# Recognizing a Helical Surface on a STAS Domain

A surface that mixes hydrocarbon with charge makes competing demands on a binder. Nonpolar side chains gain from being covered, while carboxylates give up water at a cost unless they find new polar partners. The helical site considered here, on a STAS domain-containing protein from Ignavibacteria, poses this problem to a nanobody: leucine, valine, methionine and phenylalanine lie beside a run of glutamates.

All structures here are computed, and each outcome reflects a prediction about the interface rather than a measurement of affinity. Residues are numbered sequentially along each chain, with no antibody numbering scheme.

Target: MSEDFTIISELNNNILVLKTNGYINNTGGEKIAQEFSKHQDSVKKVVIDLEKSNVVNSIGISYLLEIVESLNESGGKLFFTNLDPTIEKTFQIMGIFQFAEKTDSIDSVVG

Starting nanobody: QVQLQESGGGLVQAGGSLRLSCAASGNTSSILVIGWYRQAPGKEREFVAAILLGVYTVYADSVKGRFTISRDNAKNTVYLQMNSLKPEDTAVYYCASGLRRYWGQGTQVTVSS

The two are predicted to dock like this:
Amino acid sequence: MSEDFTIISELNNNILVLKTNGYINNTGGEKIAQEFSKHQDSVKKVVIDLEKSNVVNSIGISYLLEIVESLNESGGKLFFTNLDPTIEKTFQIMGIFQFAEKTDSIDSVVG
Amino acid sequence: QVQLQESGGGLVQAGGSLRLSCAASGNTSSILVIGWYRQAPGKEREFVAAILLGVYTVYADSVKGRFTISRDNAKNTVYLQMNSLKPEDTAVYYCASGLRRYWGQGTQVTVSS
């Protein structure tokens, strides 16, 4: 498997699940945003599964925050799960969880 | 809806300074990210700087140390202070929000040698 950034998207009961693999930098963040854009008019809840994405940078975070912004504007919500402890702490310190939710699993949101 | 309007561009000599403004209107209370991009003739649009959550600043390597992004919450305005300008900074500068779907009309910055 290539070391390039990849994303698997699944639509379950109007909930979009994005499973990312790789560095969430300008390239990775842009790919997440592009995938979200395909669904943004039809979904209110998005879960980003970060199990295979254990590094982010500030530009990558900016894309994630814009997805949060778009969902909150439409009355929806962004959820993060399987966060690397360093990423989780960074998001906590930045105050990101005031606008998006941390969840224990995809199933906690999808059911 | 968010509307964005840039101002402050112009012609300046190399080494000089300009301050760009991005005035935001509409439903601005939901804006978490606003940033600056630029496009030079024959090139693709590129990231310049952004402010996240009203406080965290991010810069492209090419402008770090020369450009400063800031926000005036009372005016719903984001500024880009551009110092030590180089001819390579010549471009149309755009501010953007909303997954880069909401763009201003752009403001031309021309840096002469």
């Amino acid at each position: 498997m290539s070391e390039d950034f990849t994303i698997i998207s699944e639509l379950n009961n109007n909930i979009l699940v994005l499973k990312t693999n790789g560095y969430i930098n300008n390239t990775g963040g842009e790919k997440i945003a592009q995938e979200f854009s395909k669904h943004q008019d039809s979904v209110k809840k998005v879960v980003i599964d970060l199990e295979k994405s254990n590094v982010v940078n500030s530009i990558g975070i900016s894309y994630l925050l814009e997805i949060v912004e778009s969902l909150n504007e439409s009355g929806g919500k962004l959820f993060f799960t399987n966060l690397d402890p360093t990423i989780e702490k960074t998001f906590q310190i930045m105050g990101i969880f005031q606008f998006a939710e941390k969840t224990d699993s995809i199933d906690s949101v999808v059911g | 809806q968010v509307q964005l309007q840039e101002s402050g561009g112009g012609l300046v000599q190399a080494g000089g300074s300009l301050r760009l403004s991005c005035a935001a209107s509409g439903n601005t209370s939901s804006i978490l990210v606003i940033g600056w991009y630029r496009q030079a003739p024959g090139k693709e649009r590129e990231f310049v700087a952004a402010i996240l959550l009203g406080v965290y600043t991010v810069y492209a390597d090419s402008v770090k140390g020369r450009f400063t992004i800031s926000r005036d919450n009372a005016k719903n305005t984001v500024y880009l202070q551009m110092n030590s300008l180089k001819p390579e900074d010549t471009a149309v500068y755009y501010c953007a929000s909303g997954l880069r779907r909401y763009w201003g009309q752009g403001t031309q910055v021309t840096v002469s040698s």

In the starting model, the nanobody's CDR1 lies against target L65, E66, V68, E69 and F99. CDR2 covers target S58, I59, S62, L65, M94 and F99, while CDR3 reaches target F36, Y63, E66, I67 and E69. Each round alters the current lead, initially this starting nanobody, and is judged against it.

## The loops around target L65 and E69

The first substitution, I31V, shortens a CDR1 residue that only grazes target E69. Predicted affinity is essentially unchanged, and the lead stays. Valine makes the same glancing contact, which suggests that isoleucine's extra methyl group does little here.

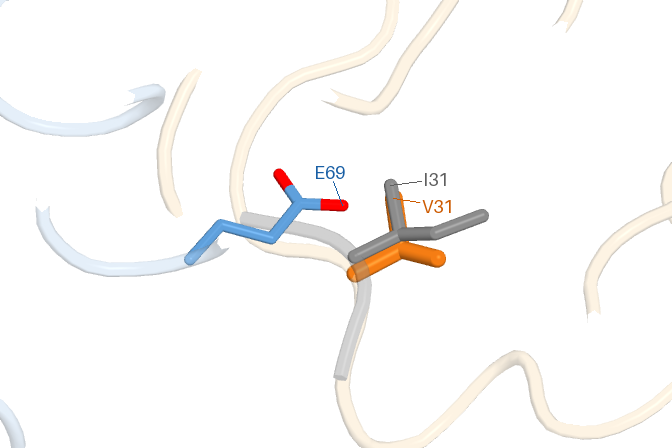
I31V beside target E69, with the old side chain in gray, the new one in orange and target residues in blue. Dashes in these pictures mark polar contacts in a single prediction; only those that persist from model to model count as bonds in the text.

In round 2, L52I alters a CDR2 leucine that rests against target S62 and L65. Predicted affinity falls, so leucine is retained. Isoleucine still meets S62 but loses L65. The two side chains are isomers, so shape is the likely cause: branching nearer the backbone seems to keep isoleucine from filling the space beside the target's leucine.

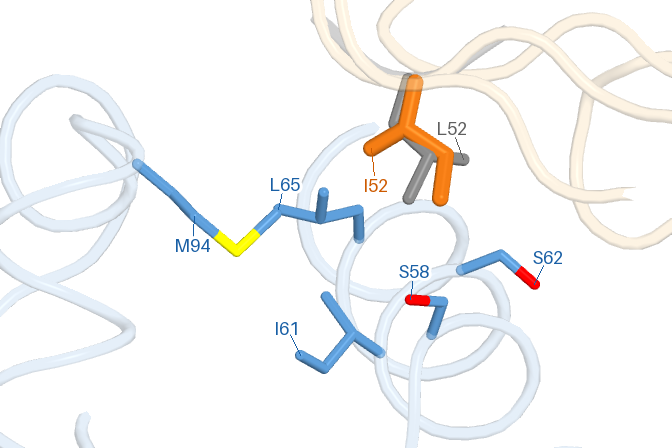
L52I among target S58, I61, S62, L65 and M94.

Round 3 combines L32K/L53T/R101L. Binder L32 contacts target V68, E69 and F99, and its backbone hydrogen-bonds to E69. Binder L53 lies against target L65, M94 and F99, while binder R101 brushes target Q40 and S70. The combination is predicted to diminish binding sharply and is discarded. The variant cannot be placed reliably on the target, so its contacts are unknown. Putting polar residues in place of both leucines around F99 is a plausible cause, but this round cannot apportion the loss.

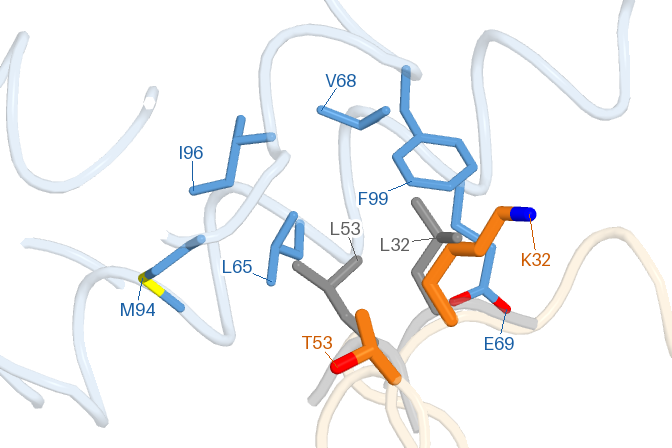
L32K/L53T, with the variant superposed on the earlier design's pose, near target L65, V68, E69, M94, I96 and F99.

G98K, in round 4, adds a long cationic side chain to CDR3, where glycine makes only faint contact with target E66 and E69. Predicted affinity holds level, and the lead keeps its glycine. The lysine reaches target E73 and forms a salt bridge. At a protein surface, such a pair may do little more than repay the cost of shedding water and ordering a flexible side chain.

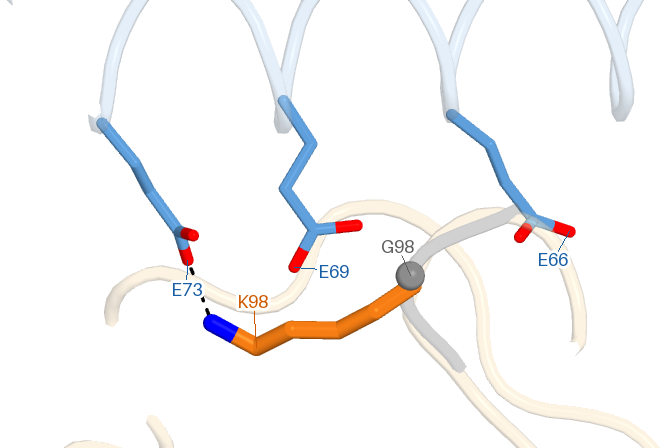
G98K with target E66, E69 and E73.

Round 5 takes L32K alone, again replacing the leucine that touches target V68, E69 and F99. Predicted affinity falls steeply, and the substitution is dropped. Lysine preserves the backbone hydrogen bond and stays against E69 and F99, but contact with V68 disappears and no salt bridge forms. The position probably brings a charge into largely nonpolar surroundings without compensation. This substitution is enough for a large loss, though that does not show the other changes in round 3 to be harmless.

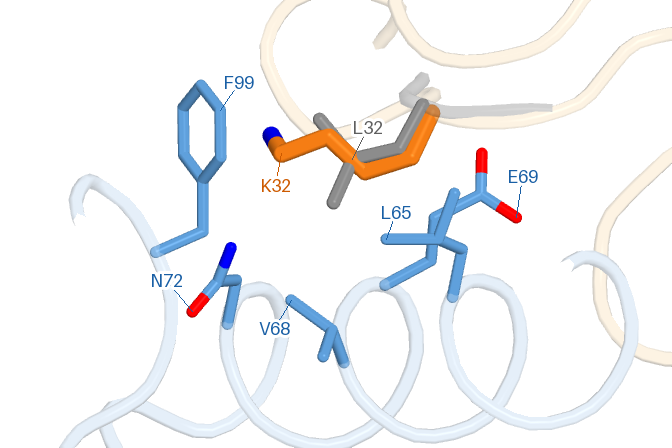
L32K among target L65, V68, E69, N72 and F99.

Next door, binder V33 sits against target L65 and E66 and makes a backbone hydrogen bond to E69. Round 6 introduces V33R, which is predicted to diminish binding and is not kept. Arginine gains a salt bridge with target E66 and a hydrogen bond to target S62, but gives up both the L65 contact and the bond to E69. The new polar interactions apparently fail to make up for valine's close fit.

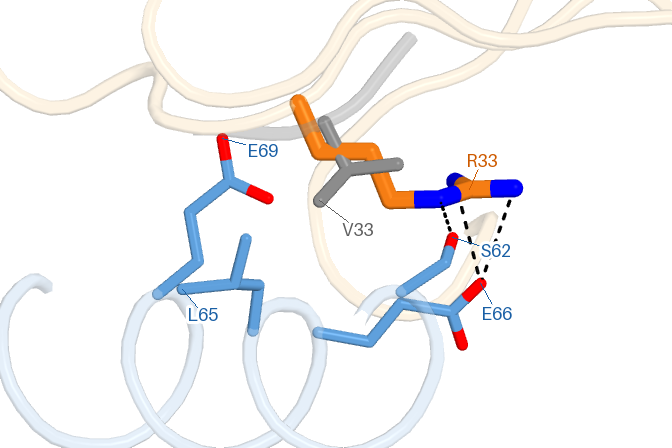
V33R with target S62, L65, E66 and E69.

## The margins and the center of the site

Round 7 brings R101Y to CDR3, where the arginine has only slight contact with target Q40 and S70. Predicted affinity falls, leaving the lead as it was. Tyrosine skims target Q40 and D41, and these marginal contacts do not explain the result. One possibility is that the arginine's positive charge complements the acidic surface from a distance.

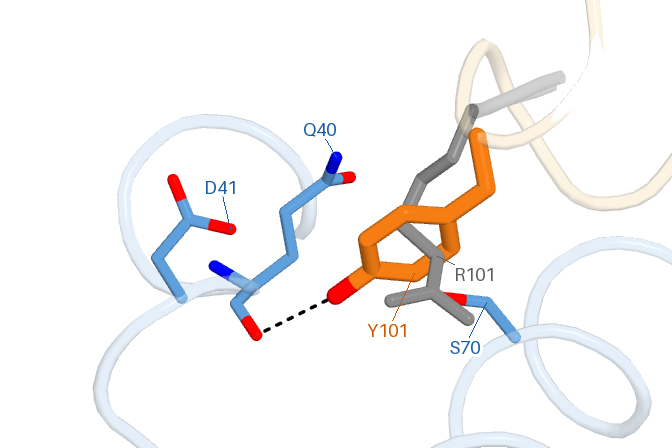
R101Y near target Q40, D41 and S70, with the old binder superposed on the new pose.

In CDR2, binder Y56 leans on target M94, and round 8 removes its hydroxyl group through Y56F. Predicted binding stays about the same, so tyrosine remains. Phenylalanine keeps the M94 contact, and elsewhere binder Y102 settles against target E73. The hydroxyl appears dispensable.

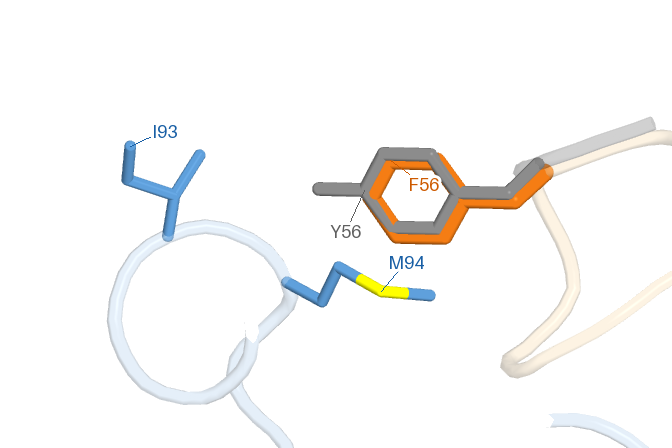
Y56F beside target I93 and M94.

Round 9 places L32H at the CDR1 position that touches target V68, E69 and F99. The substitution is predicted to diminish binding and is set aside. Like lysine, histidine keeps the backbone hydrogen bond and the contacts with E69 and F99 while losing V68. The shared pattern suggests that leucine's branched, nonpolar tip fits against V68 in a way that neither polar side chain can reproduce.

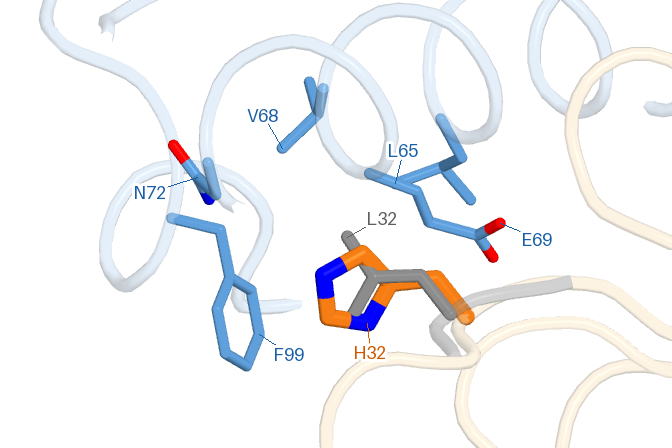
L32H among target L65, V68, E69, N72 and F99.

Round 10 spans the loops with V33L/V58I/G98N. Beforehand, binder V33 contacts target L65 and E66 and bonds to E69, binder V58 meets target S58 and I59, and binder G98 lightly touches target E66 and E69. Predicted affinity falls, and none of these substitutions goes forward.

Binder L33 keeps the old contacts and adds target S62, while binder I58 retains valine's partners. Binder N98 hydrogen-bonds to target E73 and, through its backbone, to E69, and binder Y102 also meets E73. These gains leave the loss unexplained. Each substitution adds bulk, so crowding is conceivable, but none can be singled out.

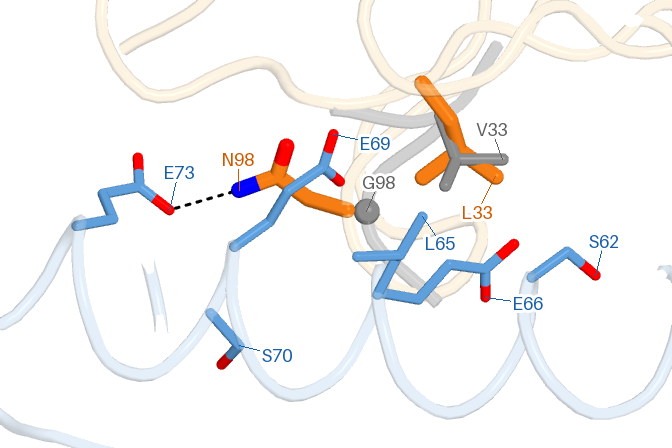
V33L/G98N with target S62, L65, E66, E69, S70 and E73.

## CDR2 beside target M94

Round 11 exchanges the aromatic ring resting on target M94 for a small branched group, through Y56V. Predicted affinity scarcely moves, and the lead is unchanged. Valine still reaches M94, and binder L32 picks up target L65. Covering this methionine does not seem to require a ring.

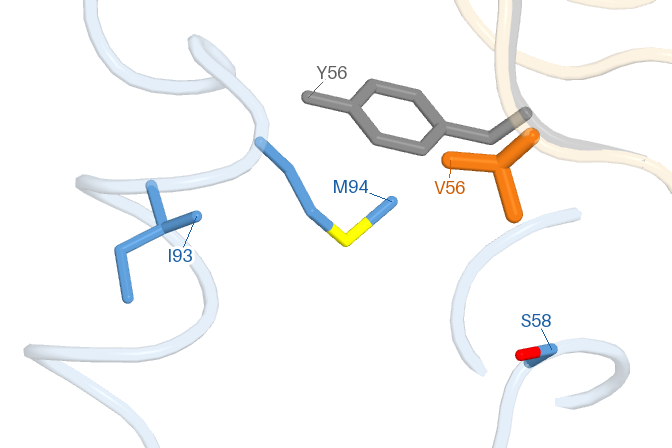
Y56V near target S58, I93 and M94.

Y56F/V58Y/Y102E follows in round 12. In the lead, binder Y56 contacts target M94, binder V58 contacts target S58 and I59, and binder Y102 just reaches target E73. Together the substitutions leave predicted binding about where it was, and they are not adopted.

Binder F56 stays on M94, binder Y58 adds a hydrogen bond to target S62 while keeping valine's partners, and binder E102 has no lasting contact. Binder L32 also gains target L65, and binder L52 gains target I61. The changes may each be minor, or better packing may be offset by a new negative charge near the acidic helix.

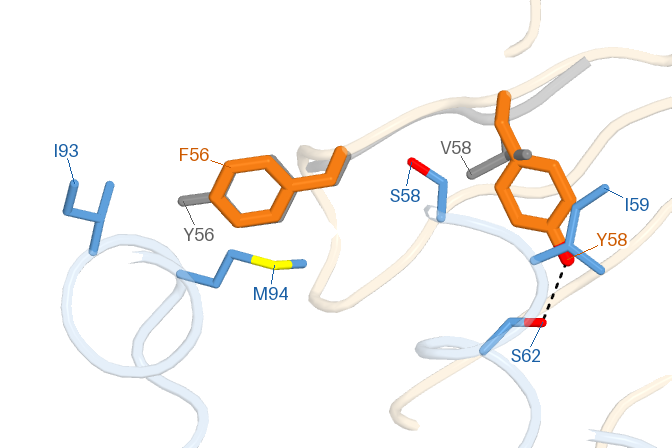
V58Y/Y56F with target S58, I59, S62, I93 and M94.

Round 13 makes the ring against target M94 smaller and more polar with Y56H. There is no appreciable shift in predicted affinity, so Y56 stays. Histidine maintains the contact and hydrogen-bonds to the backbone of M94, while binder L53 gains target I96. With phenylalanine, valine and histidine all tolerated, position 56 looks like a permissive edge, where a new hydrogen bond may simply replace one to water.

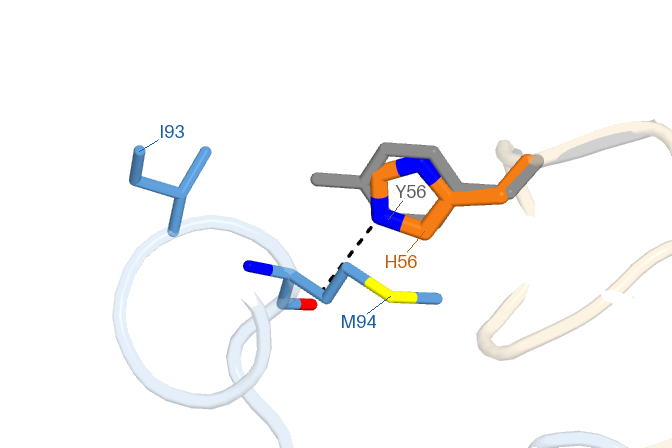
Y56H beside target I93 and M94.

## The periphery of the loops

In round 14, S30F replaces a small CDR1 residue that has only a passing contact with target E69. Predicted affinity rises, and this variant becomes the current lead. The phenylalanine lies against target E73, as does binder Y102. A glutamate has methylene groups beneath its charge, and the ring probably covers them, extending the interface along the helix. The Y102 contact also appears in round 8 without benefit, which points to the new ring as the likelier contributor.

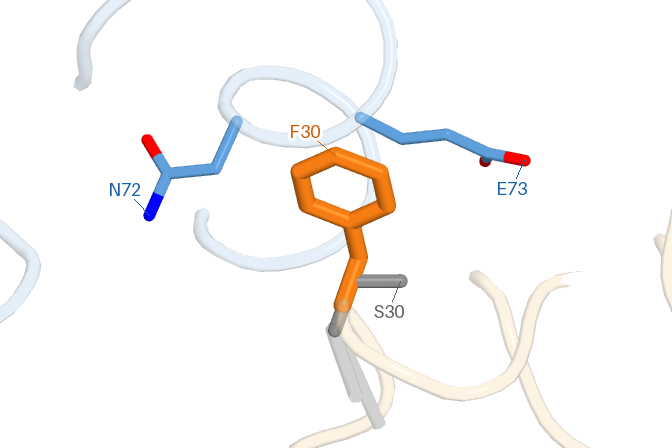
S30F with target N72 and E73.

Round 15 applies Y59L to the lead carrying F30, changing a tyrosine that only brushes target I59. Predicted affinity is much the same, and the substitution is not taken up. Leucine makes no persistent contact with the target, consistent with a position that contributes little directly.

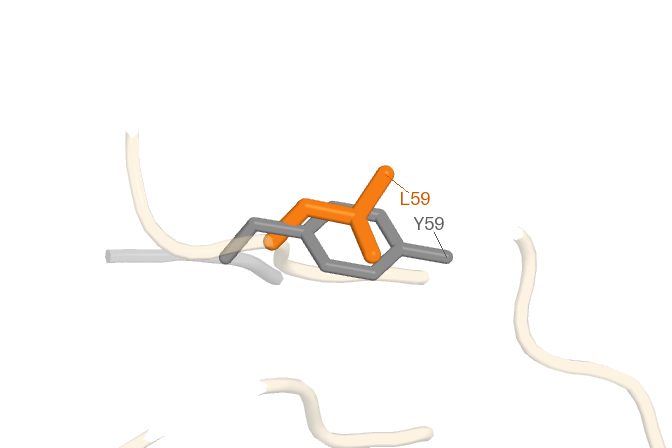
Y59L, with no target residue near enough to be drawn.

Round 16 combines S29K/V58A/Y59L. Binder S29 has no regular partner on the target, binder V58 contacts target S58 and I59, and binder Y59 grazes target I59. The set is predicted to boost binding, and all three substitutions join F30 in the current lead.

Binder K29 stays clear of the target, A58 keeps valine's partners and L59 remains marginal. Elsewhere, binder L52 gains target I61, and the backbone of binder L99 hydrogen-bonds to target E66. A smaller residue at 58 may let the loops settle closer, or the lysine may add long-range attraction to the acidic surface. Y59L is neutral alone, but neither of the others is isolated, so the credit belongs to the combination.

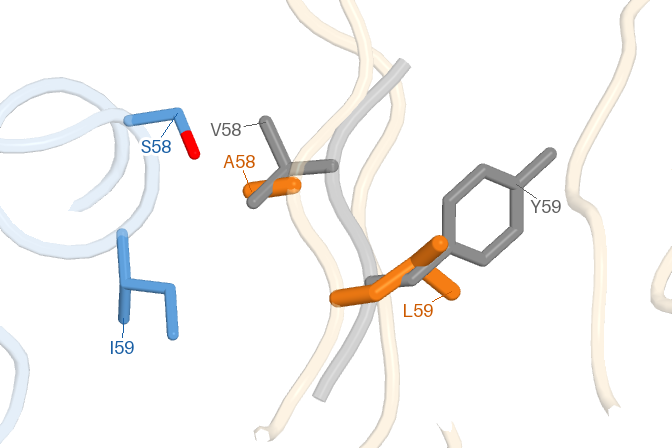
V58A/Y59L beside target S58 and I59.

Round 17 introduces R100G in CDR3. In the starting model this arginine touches target Y63 and forms a salt bridge with target E66, but in the current lead it no longer holds any consistent contact. Predicted affinity rises, and the glycine is carried forward. It has no stable target contact either, so direct interactions do not account for the gain. Removing an unengaged side chain and freeing the backbone may help the neighboring binder residues, L99 and R101, to seat themselves.

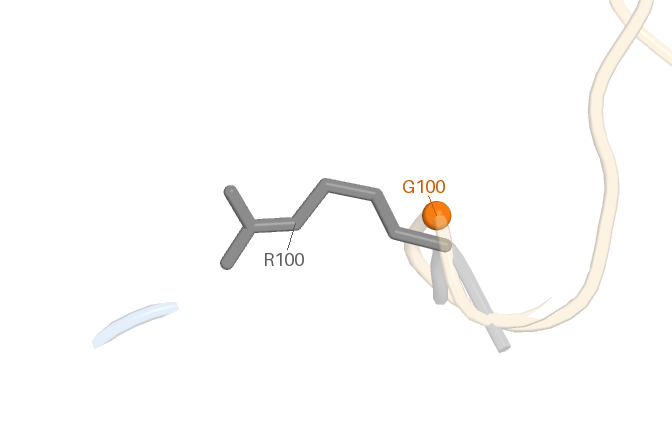
R100G, with no target residue close enough to be shown.

## The assembled interface

The best design overall carries S29K/S30F/V58A/Y59L/R100G. Its predicted affinity is far above that of the starting nanobody, and its interface is modelled with confidence.

Final nanobody: QVQLQESGGGLVQAGGSLRLSCAASGNTKFILVIGWYRQAPGKEREFVAAILLGVYTALADSVKGRFTISRDNAKNTVYLQMNSLKPEDTAVYYCASGLGRYWGQGTQVTVSS

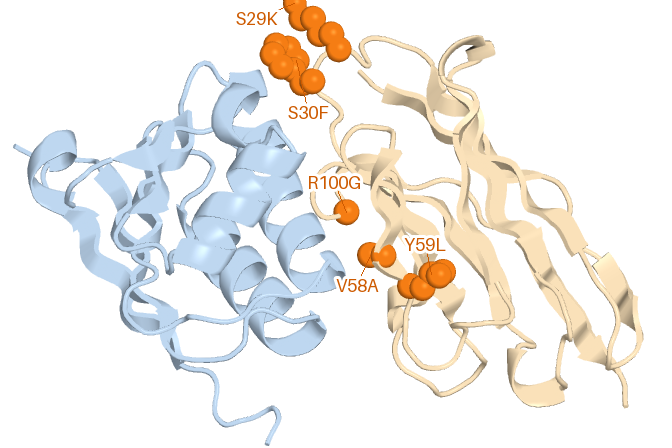
The whole final complex, with the target in pale blue, the binder in pale orange and side chains that differ from the start as orange spheres.

## What the target asks of a binder

The predictions favor a closely fitted aliphatic center. Binder position 32 is best served by leucine against target V68 and F99, and position 52 by leucine against target L65. Valine suits position 33, covering L65 while its backbone, like that of L32, bonds to target E69. Binder L53 completes this patch against target L65, M94 and F99, although it is never varied alone. Binder F47 on target I59, S97 bonded to E69, and L99 against target F36, E66 and I67 appear in both the starting and final models but are untested.

At the rim, the predictions favor phenylalanine at binder position 30, which in the final model covers target N72 and E73. They also favor keeping binder R101, which ends up in a salt bridge with E73 beside a hydrogen bond from binder Y102. Glycine is preferred to an unengaged arginine at 100, and alanine at 58 is favored in company with K29 and L59. Binder positions 31, 56 and 59 tolerate the alternatives tried.

The changes to avoid are polar or charged side chains at binder position 32, arginine at 33, isoleucine at 52 and tyrosine at 101. Despite the site's glutamates, a new salt bridge or hydrogen bond is no assurance of higher predicted affinity. The models favor preserving the nonpolar fit around target L65, V68 and F99 and extending coverage at its edge.